Editing a minibinder for a maleylpyruvate isomerase family enzyme

The binder covers a largely helical surface where aromatic and aliphatic side chains lie among several arginines. This surface belongs to a mycothiol-dependent enzyme of the maleylpyruvate isomerase family, from Actinomycetes. All structures and binding effects here are computed, not measured.

Target sequence: MEQFAHGQDIADALGTRLERGASMAHLVVFAVLTRDFGYQSRGLTPPAEEFRFEITGPSGEVWAYGPEDAEQRVSGPAEDFCLLVTRRRHRDDLAVTATGSLADHWLDVAQAYRGPAGPGRQPGQFARVTV

Starting 94-residue minibinder: GSSSRSFLDFLEAFTELMDAFEEAFEEHAETMSDDEFEEFARKVMEEFMKEIRELAADNGVSPEKVEFFVEAAKAMFAFFITEFIEYREEQEEQ

Predicted structure:
Amino acid sequence: MEQFAHGQDIADALGTRLERGASMAHLVVFAVLTRDFGYQSRGLTPPAEEFRFEITGPSGEVWAYGPEDAEQRVSGPAEDFCLLVTRRRHRDDLAVTATGSLADHWLDVAQAYRGPAGPGRQPGQFARVTV
Amino acid sequence: GSSSRSFLDFLEAFTELMDAFEEAFEEHAETMSDDEFEEFARKVMEEFMKEIRELAADNGVSPEKVEFFVEAAKAMFAFFITEFIEYREEQEEQ
């Protein structure tokens, strides 16, 4: 309880209070624009195919990017998508899904930053929220 | 048109700034008290926003796009900070 109070104070100091919900659309677009970072950080060749992203915002609105008829597709709730691309949750703990083998592999390597991938989060590491 | 290339150059520089922030944060965060961490994060965010605006001006990025990247960075920082605090709390329980 007190640790959460300290965390909120820090977020307030950064001007980020409750902004995860308000700013997710911007991070989603940024992650789409930087789709290739996860491949590049691992020395992999990014796919030539474009992906279709259909990300559901907190009010239920679908934010869509990429070709409507793409075979490689990624969809899911915006918060889960943001947790995926910041590598704060493993895909198995999230409701983000992919169609097509290239998009499916992207869920394993997605990152919206250029730095080293690091080990990432393990399945179930943060799945438990309440008792 | 040509704004595509300037946008890509800005995007690359923007992500390099994000990488530098994360590295500085990881180097210092575990040795700081909560009060020190709060002040550190505030100063870094203020400096980062200033550098984003300068970088945007150097690359001809429109004010609308600058606001977009500022909001994206705020979101990324919020996820990073929240996860860091959750991670510390779980370590203390073990």

Each round edits the parent sequence, meaning the best design so far, and is judged against it. Edits carry forward only when a variant becomes the new parent.

Q: Would Asp34Tyr + Phe68His + Phe79Ile + Thr82Gln outcompete the starting design?

A: No, it is predicted to lose. In the parent's third helix, Phe68 rests against target His26 and Val29, and Phe79 against a patch including target Met24, Leu27 and Leu83. Replacing both rings may cost hydrophobic packing, but the variant cannot be placed reliably.

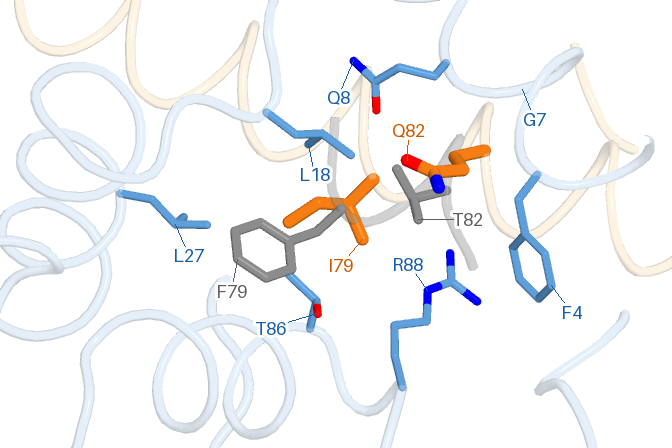
Phe79Ile and Thr82Gln with target Leu18, Leu27 and Arg88, showing old side chains in gray, new ones in orange and target residues in blue. These views use one predicted model apiece and draw its polar contacts as dashes; the text counts only contacts that most of the models share.

Q: Is Glu71Asn + Ala72Val + Tyr87Phe + Glu93Ala tolerated without loss of affinity?

A: Yes, predicted affinity even improves, making this the parent sequence. In the third helix, Val72 brings more hydrocarbon to target His26 and Phe30, and Phe87 settles against target Phe126, which tyrosine only grazes. Asn71 gives up a hydrogen bond to target Ser23, and binder position 93 remains without a lasting contact. Better packing may explain the gain, though no edit is isolated.

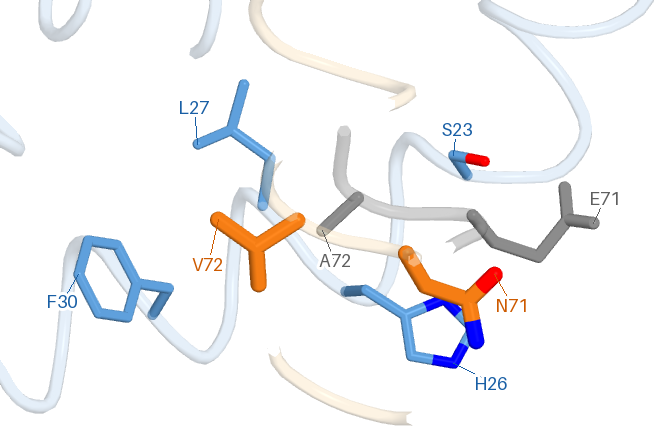
Ala72Val and Glu71Asn with target Ser23, His26, Leu27 and Phe30.

Q: After Asp34Met + Phe69Glu + Glu89Pro, does the binder bind more or less avidly?

A: Less avidly, the prediction suggests. Met34 still touches target Ile10, but the binder shifts, Glu69 loses target Phe30, and Pro89 loses a hydrogen bond to the backbone of target Gly7. A carboxylate is a poor partner for an aromatic face, and proline may distort the helix.

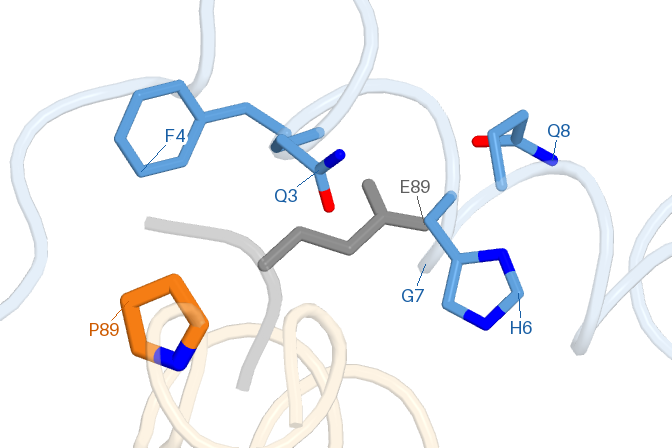
Glu89Pro with target His6, Gly7 and Gln8.

Q: What verdict describes the predicted effect of Ala41Tyr + Phe68Pro + Phe79Leu + Thr82Ile?

A: Decline, and a large one. No dependable bound arrangement emerges. Proline may disrupt the third helix where it meets target His26, Val29 and Phe30, and isoleucine lacks the hydroxyl of binder Thr82, which hydrogen-bonds to target Thr16.

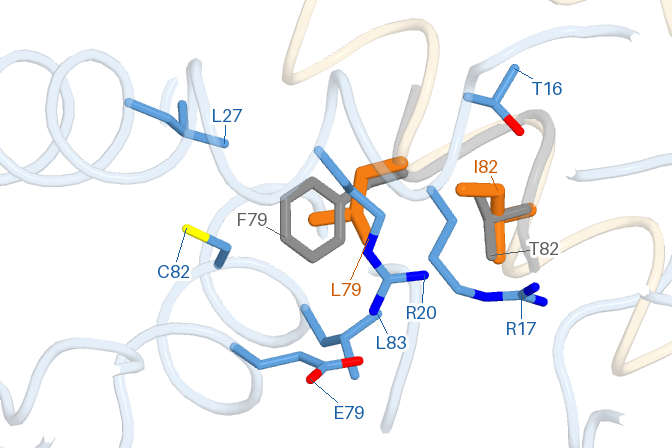
Phe79Leu and Thr82Ile laid onto the parent's pose, with target Thr16, Arg20 and Leu83.

Q: Would Phe14Lys + Phe68His + Val72Met be a stronger or weaker candidate for binding?

A: Much weaker, as modelled. All three parent residues lie by target Phe30, although Phe14 only brushes it. Added charge, polarity and length could spoil that hydrophobic cluster, but the variant's placement is too uncertain to tell.

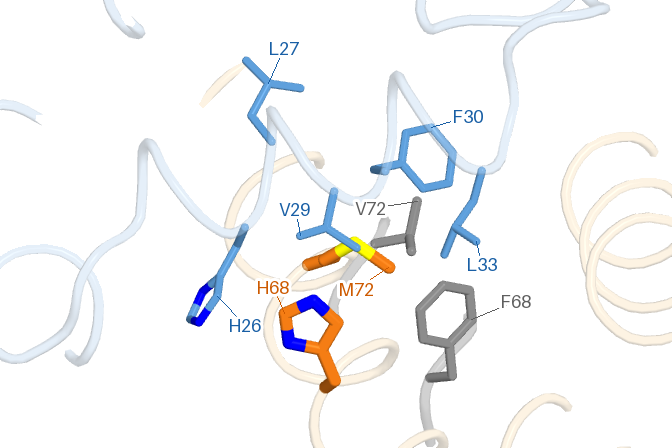
Val72Met and Phe68His with target His26, Val29 and Phe30.

Q: Would Phe79Tyr outcompete the parent sequence?

A: No, it is expected to lose. The ring keeps target Leu27, Cys82 and Leu83 but loses target Arg20, Met24 and Glu79 as the binder moves. The added hydroxyl probably fits poorly in this largely nonpolar site.

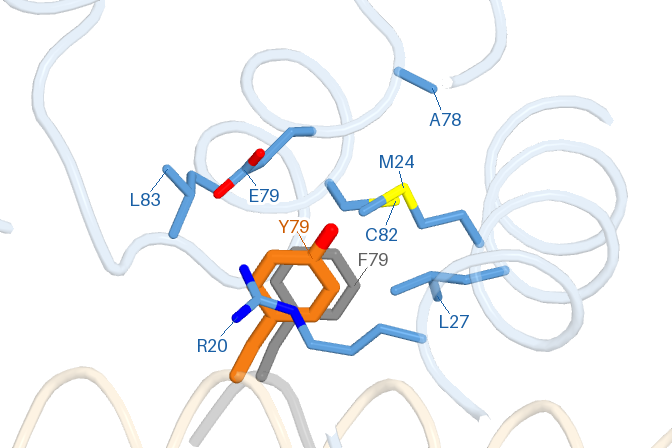
Phe79Tyr with target Arg20, Met24, Leu27, Cys82 and Leu83.

Q: Is Val72Arg tolerated without loss of affinity?

A: No, predicted affinity falls sharply. Valine sits against target His26 and Phe30, where a long, charged side chain probably cannot fit. The variant has no trustworthy pose.

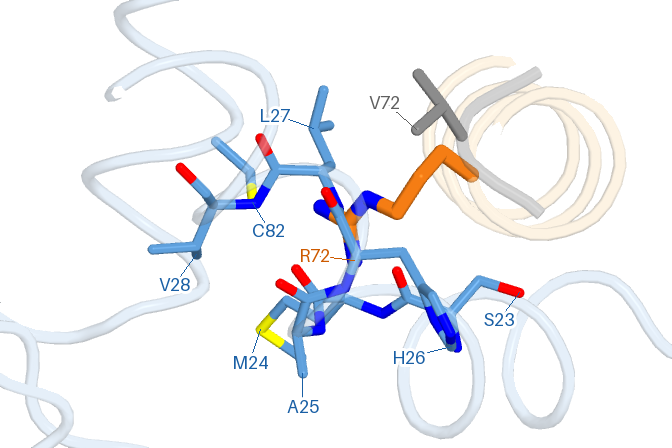
Val72Arg laid onto the parent's pose, with target Ser23, His26 and Leu27.

Q: After Ala78Glu, is binding more or less avid?

A: Less avid, by prediction. Alanine nestles against target Thr16, Glu19 and Arg20, whereas glutamate only skims target Arg20 and Ser23. The binder shifts and its Thr82 loses the hydrogen bond to target Thr16, suggesting too little room.

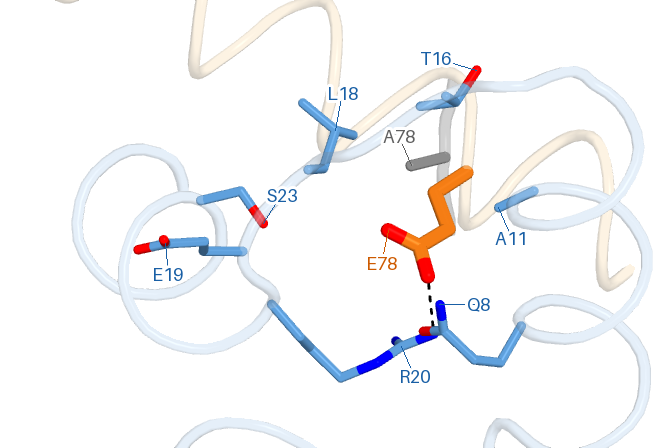
Ala78Glu with target Thr16, Glu19, Arg20 and Ser23.

Q: What is the computed consequence of Leu11Ile + Glu22Gln + Glu89Gln?

A: Improvement, so this becomes the parent sequence. In the first helix, Ile11 loses target Phe30, and Gln22 trades a salt bridge with target Arg88 for contact with target Tyr113. Gln89 stays against target Gly7 without the hydrogen bond. Binder Thr15 and Glu38 regain target Phe37 and Ile10, respectively, but these mixed changes do not clearly explain the gain.

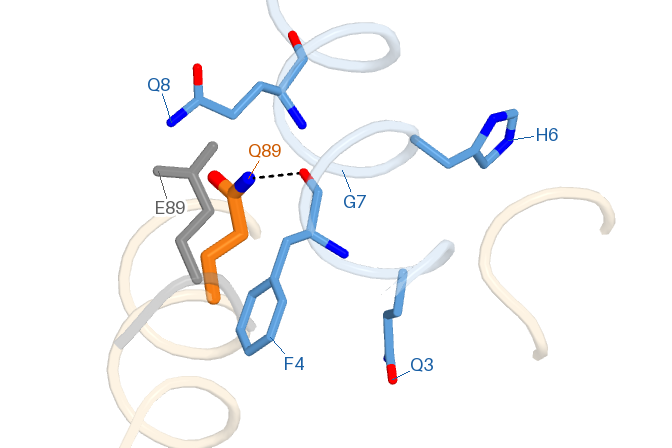
Glu89Gln with target His6, Gly7 and Gln8.

Q: Would Asp35Ser + Phe69Met + Ala78Asp make a stronger or weaker candidate?

A: Far weaker, the model suggests. Ser35, in the second helix, loses a hydrogen bond to target His6, while Met69 keeps target Phe30. Asp78 gains a salt bridge to target Arg20, but the pose shifts and binder Glu86 loses its bridge to target Arg17. A new charge pair apparently cannot offset the disturbance.

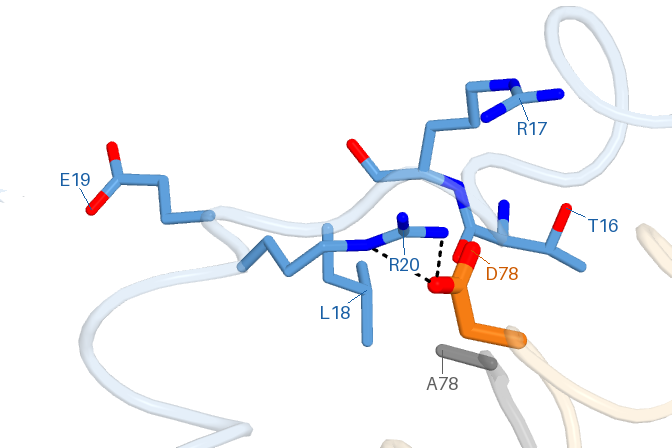
Ala78Asp with target Thr16, Arg17, Glu19 and Arg20.

Q: Would Glu38Leu + Glu83Asn + Gln89Glu outcompete the parent sequence?

A: No, it is predicted to fall behind. Leu38 retains target Ile10, but Glu89 leaves target Gly7. Asn83 replaces salt bridges to target Arg20 and Arg89 with a hydrogen bond to the latter, so lost charge pairing is a plausible cause.

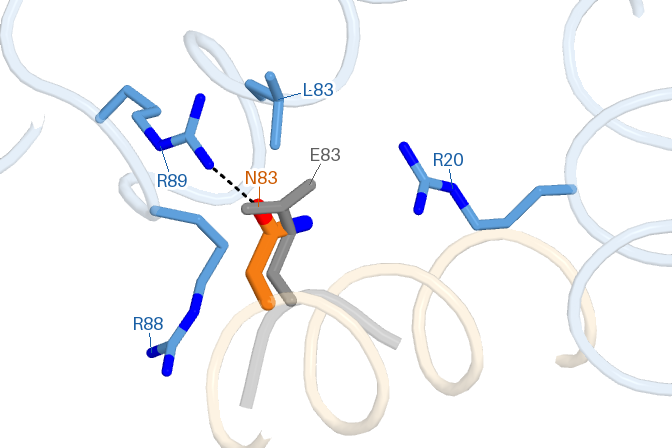
Glu83Asn with target Arg20, Leu83, Arg88 and Arg89.

Q: Is Phe79Leu tolerated without loss of affinity?

A: No, computed affinity drops steeply. Leucine touches target Cys82 and Leu83 but no longer target Arg20, Met24 or Glu79, and the binder shifts. Hydrophobicity alone seems insufficient without the ring's reach and flat shape.

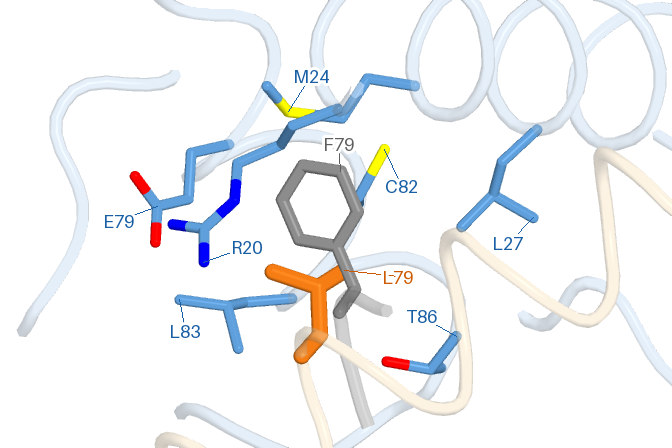
Phe79Leu with target Arg20, Met24, Cys82 and Leu83.

Q: After Thr82Gly, does the binder hold the target more or less avidly?

A: Less avidly, as modelled. Removing the side chain removes the hydrogen bond to target Thr16, and the pose changes. Glycine may also loosen the third helix.

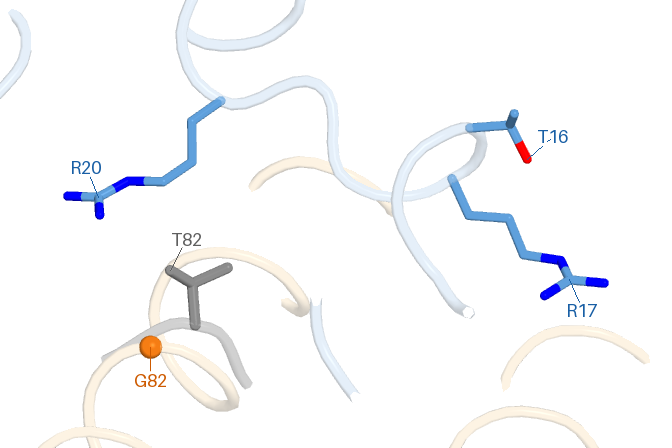
Thr82Gly with target Thr16, Arg17 and Arg20.

Q: Which word sums up the predicted effect of Thr15His + Glu83Asp?

A: Improvement, and both edits enter the parent sequence. As the binder resettles, His15 leaves target Phe30 and Phe37 for target Tyr113 and a hydrogen bond to the backbone of target Ala112. Binder Ile11 takes over both vacated rings. The shorter Asp83 stays charged and pairs with target Arg88, Arg89 and Arg121 in place of Arg20 and Arg89. Either edit could drive the gain.

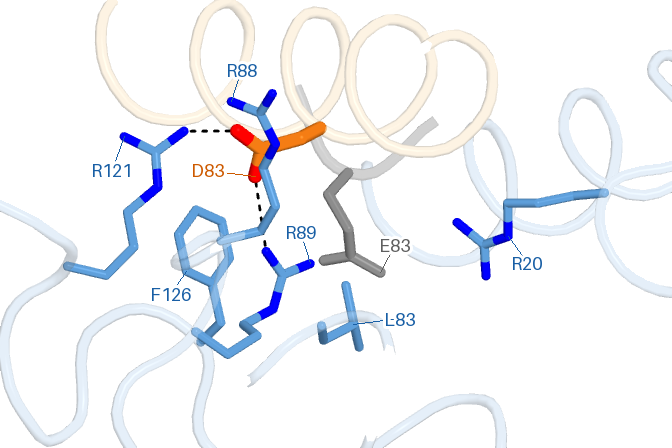
Glu83Asp with target Arg20, Arg88, Arg89 and Arg121.

Q: Would Glu12Asp be a stronger or weaker candidate?

A: Stronger, by prediction, and it becomes the parent sequence. Either acid at this first-helix position forms a salt bridge with target Arg114. The shorter one may sacrifice less freedom on binding, but the contacts do not explain the difference.

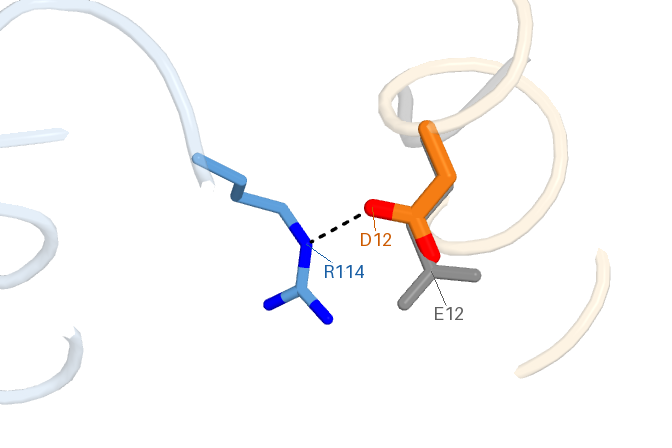
Glu12Asp with target Arg114.

Q: Would Glu38Lys + Arg42Ala + Val72Ala + Phe87Ala outcompete the parent sequence?

A: No, it is expected to lose heavily. Reversing the charge of binder Glu38 removes its salt bridge to target Arg17 and its contact with target Leu14. Ala42 loses a faint touch on target Leu18, while Ala72 and Ala87 keep their partners but offer less surface. Both charge and packing may contribute.

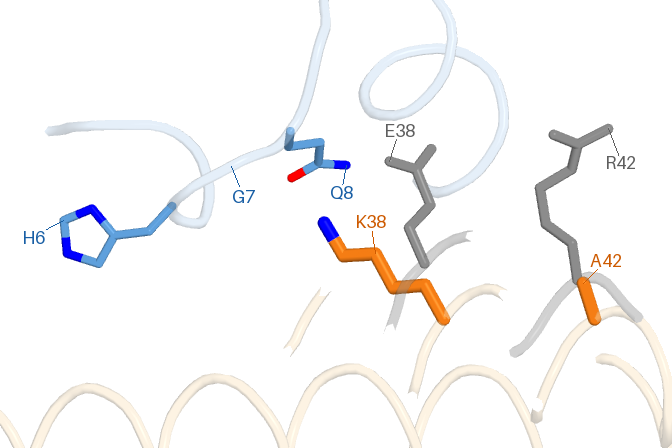
Glu38Lys and Arg42Ala, with the old binder laid onto the new pose, and target His6, Gly7 and Gln8.

Q: Is Gln91Lys tolerated without loss of affinity?

A: No, the predicted loss is large. Neither side chain, near the binder's C terminus, holds a target contact, so local contacts offer no explanation. The binder nevertheless moves, and its Glu38 loses packing against target Leu14 and Arg17.

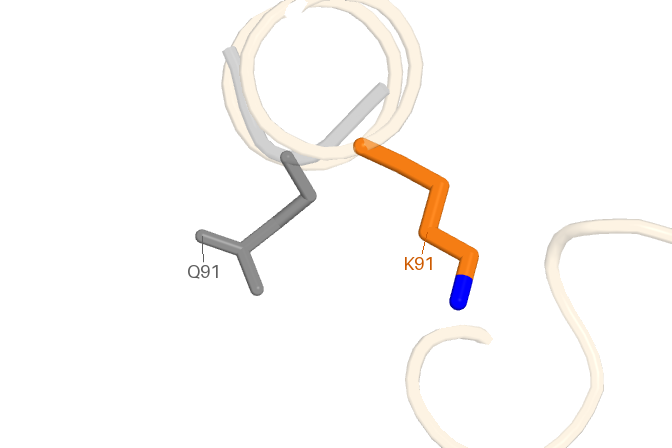
Gln91Lys, with no target residue close enough to draw.

Q: After Ala78Glu in the current parent sequence, is binding more or less avid?

A: Far less avid, as computed. Glutamate exchanges alanine's packing against target Leu18 and Arg20 for a hydrogen bond to target Ser23. Binder Phe37 and Glu38 lose target Leu14, again suggesting that bulk here hinders a close fit.

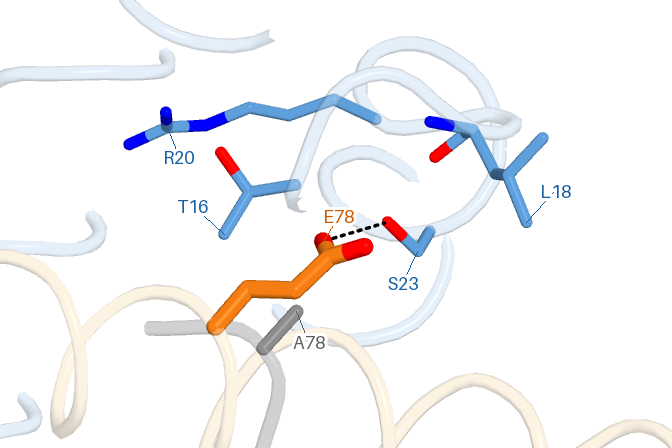
Ala78Glu with target Thr16, Leu18, Arg20 and Ser23.

Q: What is the modelled consequence of Ser4Leu + His28Lys + Phe80Ile?

A: Decline, by a wide margin. Binder positions 4 and 28 lack stable target contacts before and after. Phe80 lies against target Arg88, which isoleucine scarcely reaches, and the shifted binder loses the salt bridge to target Arg17. An aromatic face may suit arginine better, though the other edits could also matter.

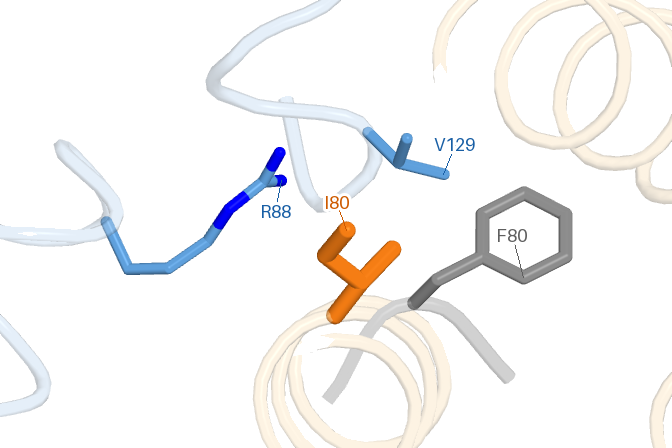
Phe80Ile with target Arg88 and Val129.

The best design overall carries Leu11Ile + Glu12Asp + Thr15His + Glu22Gln + Glu71Asn + Ala72Val + Glu83Asp + Tyr87Phe + Glu89Gln + Glu93Ala. It is predicted to bind far better than the start, with a confidently modelled interface.

Final sequence: GSSSRSFLDFIDAFHELMDAFQEAFEEHAETMSDDEFEEFARKVMEEFMKEIRELAADNGVSPEKVEFFVNVAKAMFAFFITDFIEFRQEQEAQ

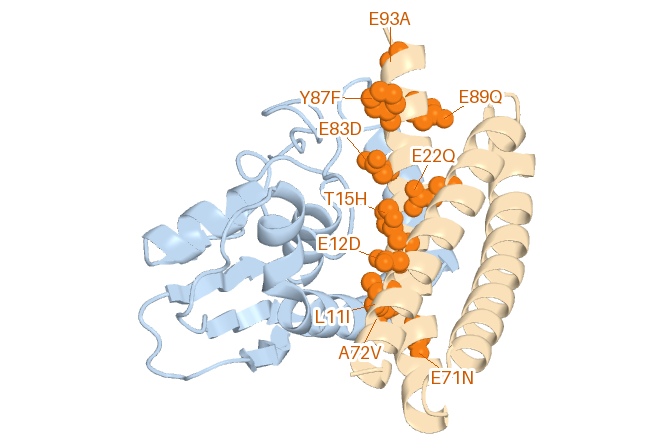
The final complex, with the target pale blue, the binder pale orange and side chains that differ from the start as orange spheres.

The predictions favor a binder whose third helix carries most of the interface. They prefer phenylalanine to tyrosine or leucine at binder position 79, against target Met24, Leu27, Cys82 and Leu83. Nearby, they favor a small Ala78 and a hydrogen-bonding Thr82. Binder Phe68, Phe69 and Val72 supply nonpolar cover for target Phe30, while binder Phe80 and Phe87 meet target Arg88 and Phe126, though this evidence comes mostly from combined edits.

Around that core, the predictions favor acids facing the target's arginines: binder Asp12 at Arg114 and, less certainly, binder Glu38 at Arg17 and binder Asp83 among Arg88, Arg89 and Arg121. In the binder, they disfavor acids at 78, arginine at 72, glycine at 82, lysine at 91 and probably proline within the third helix.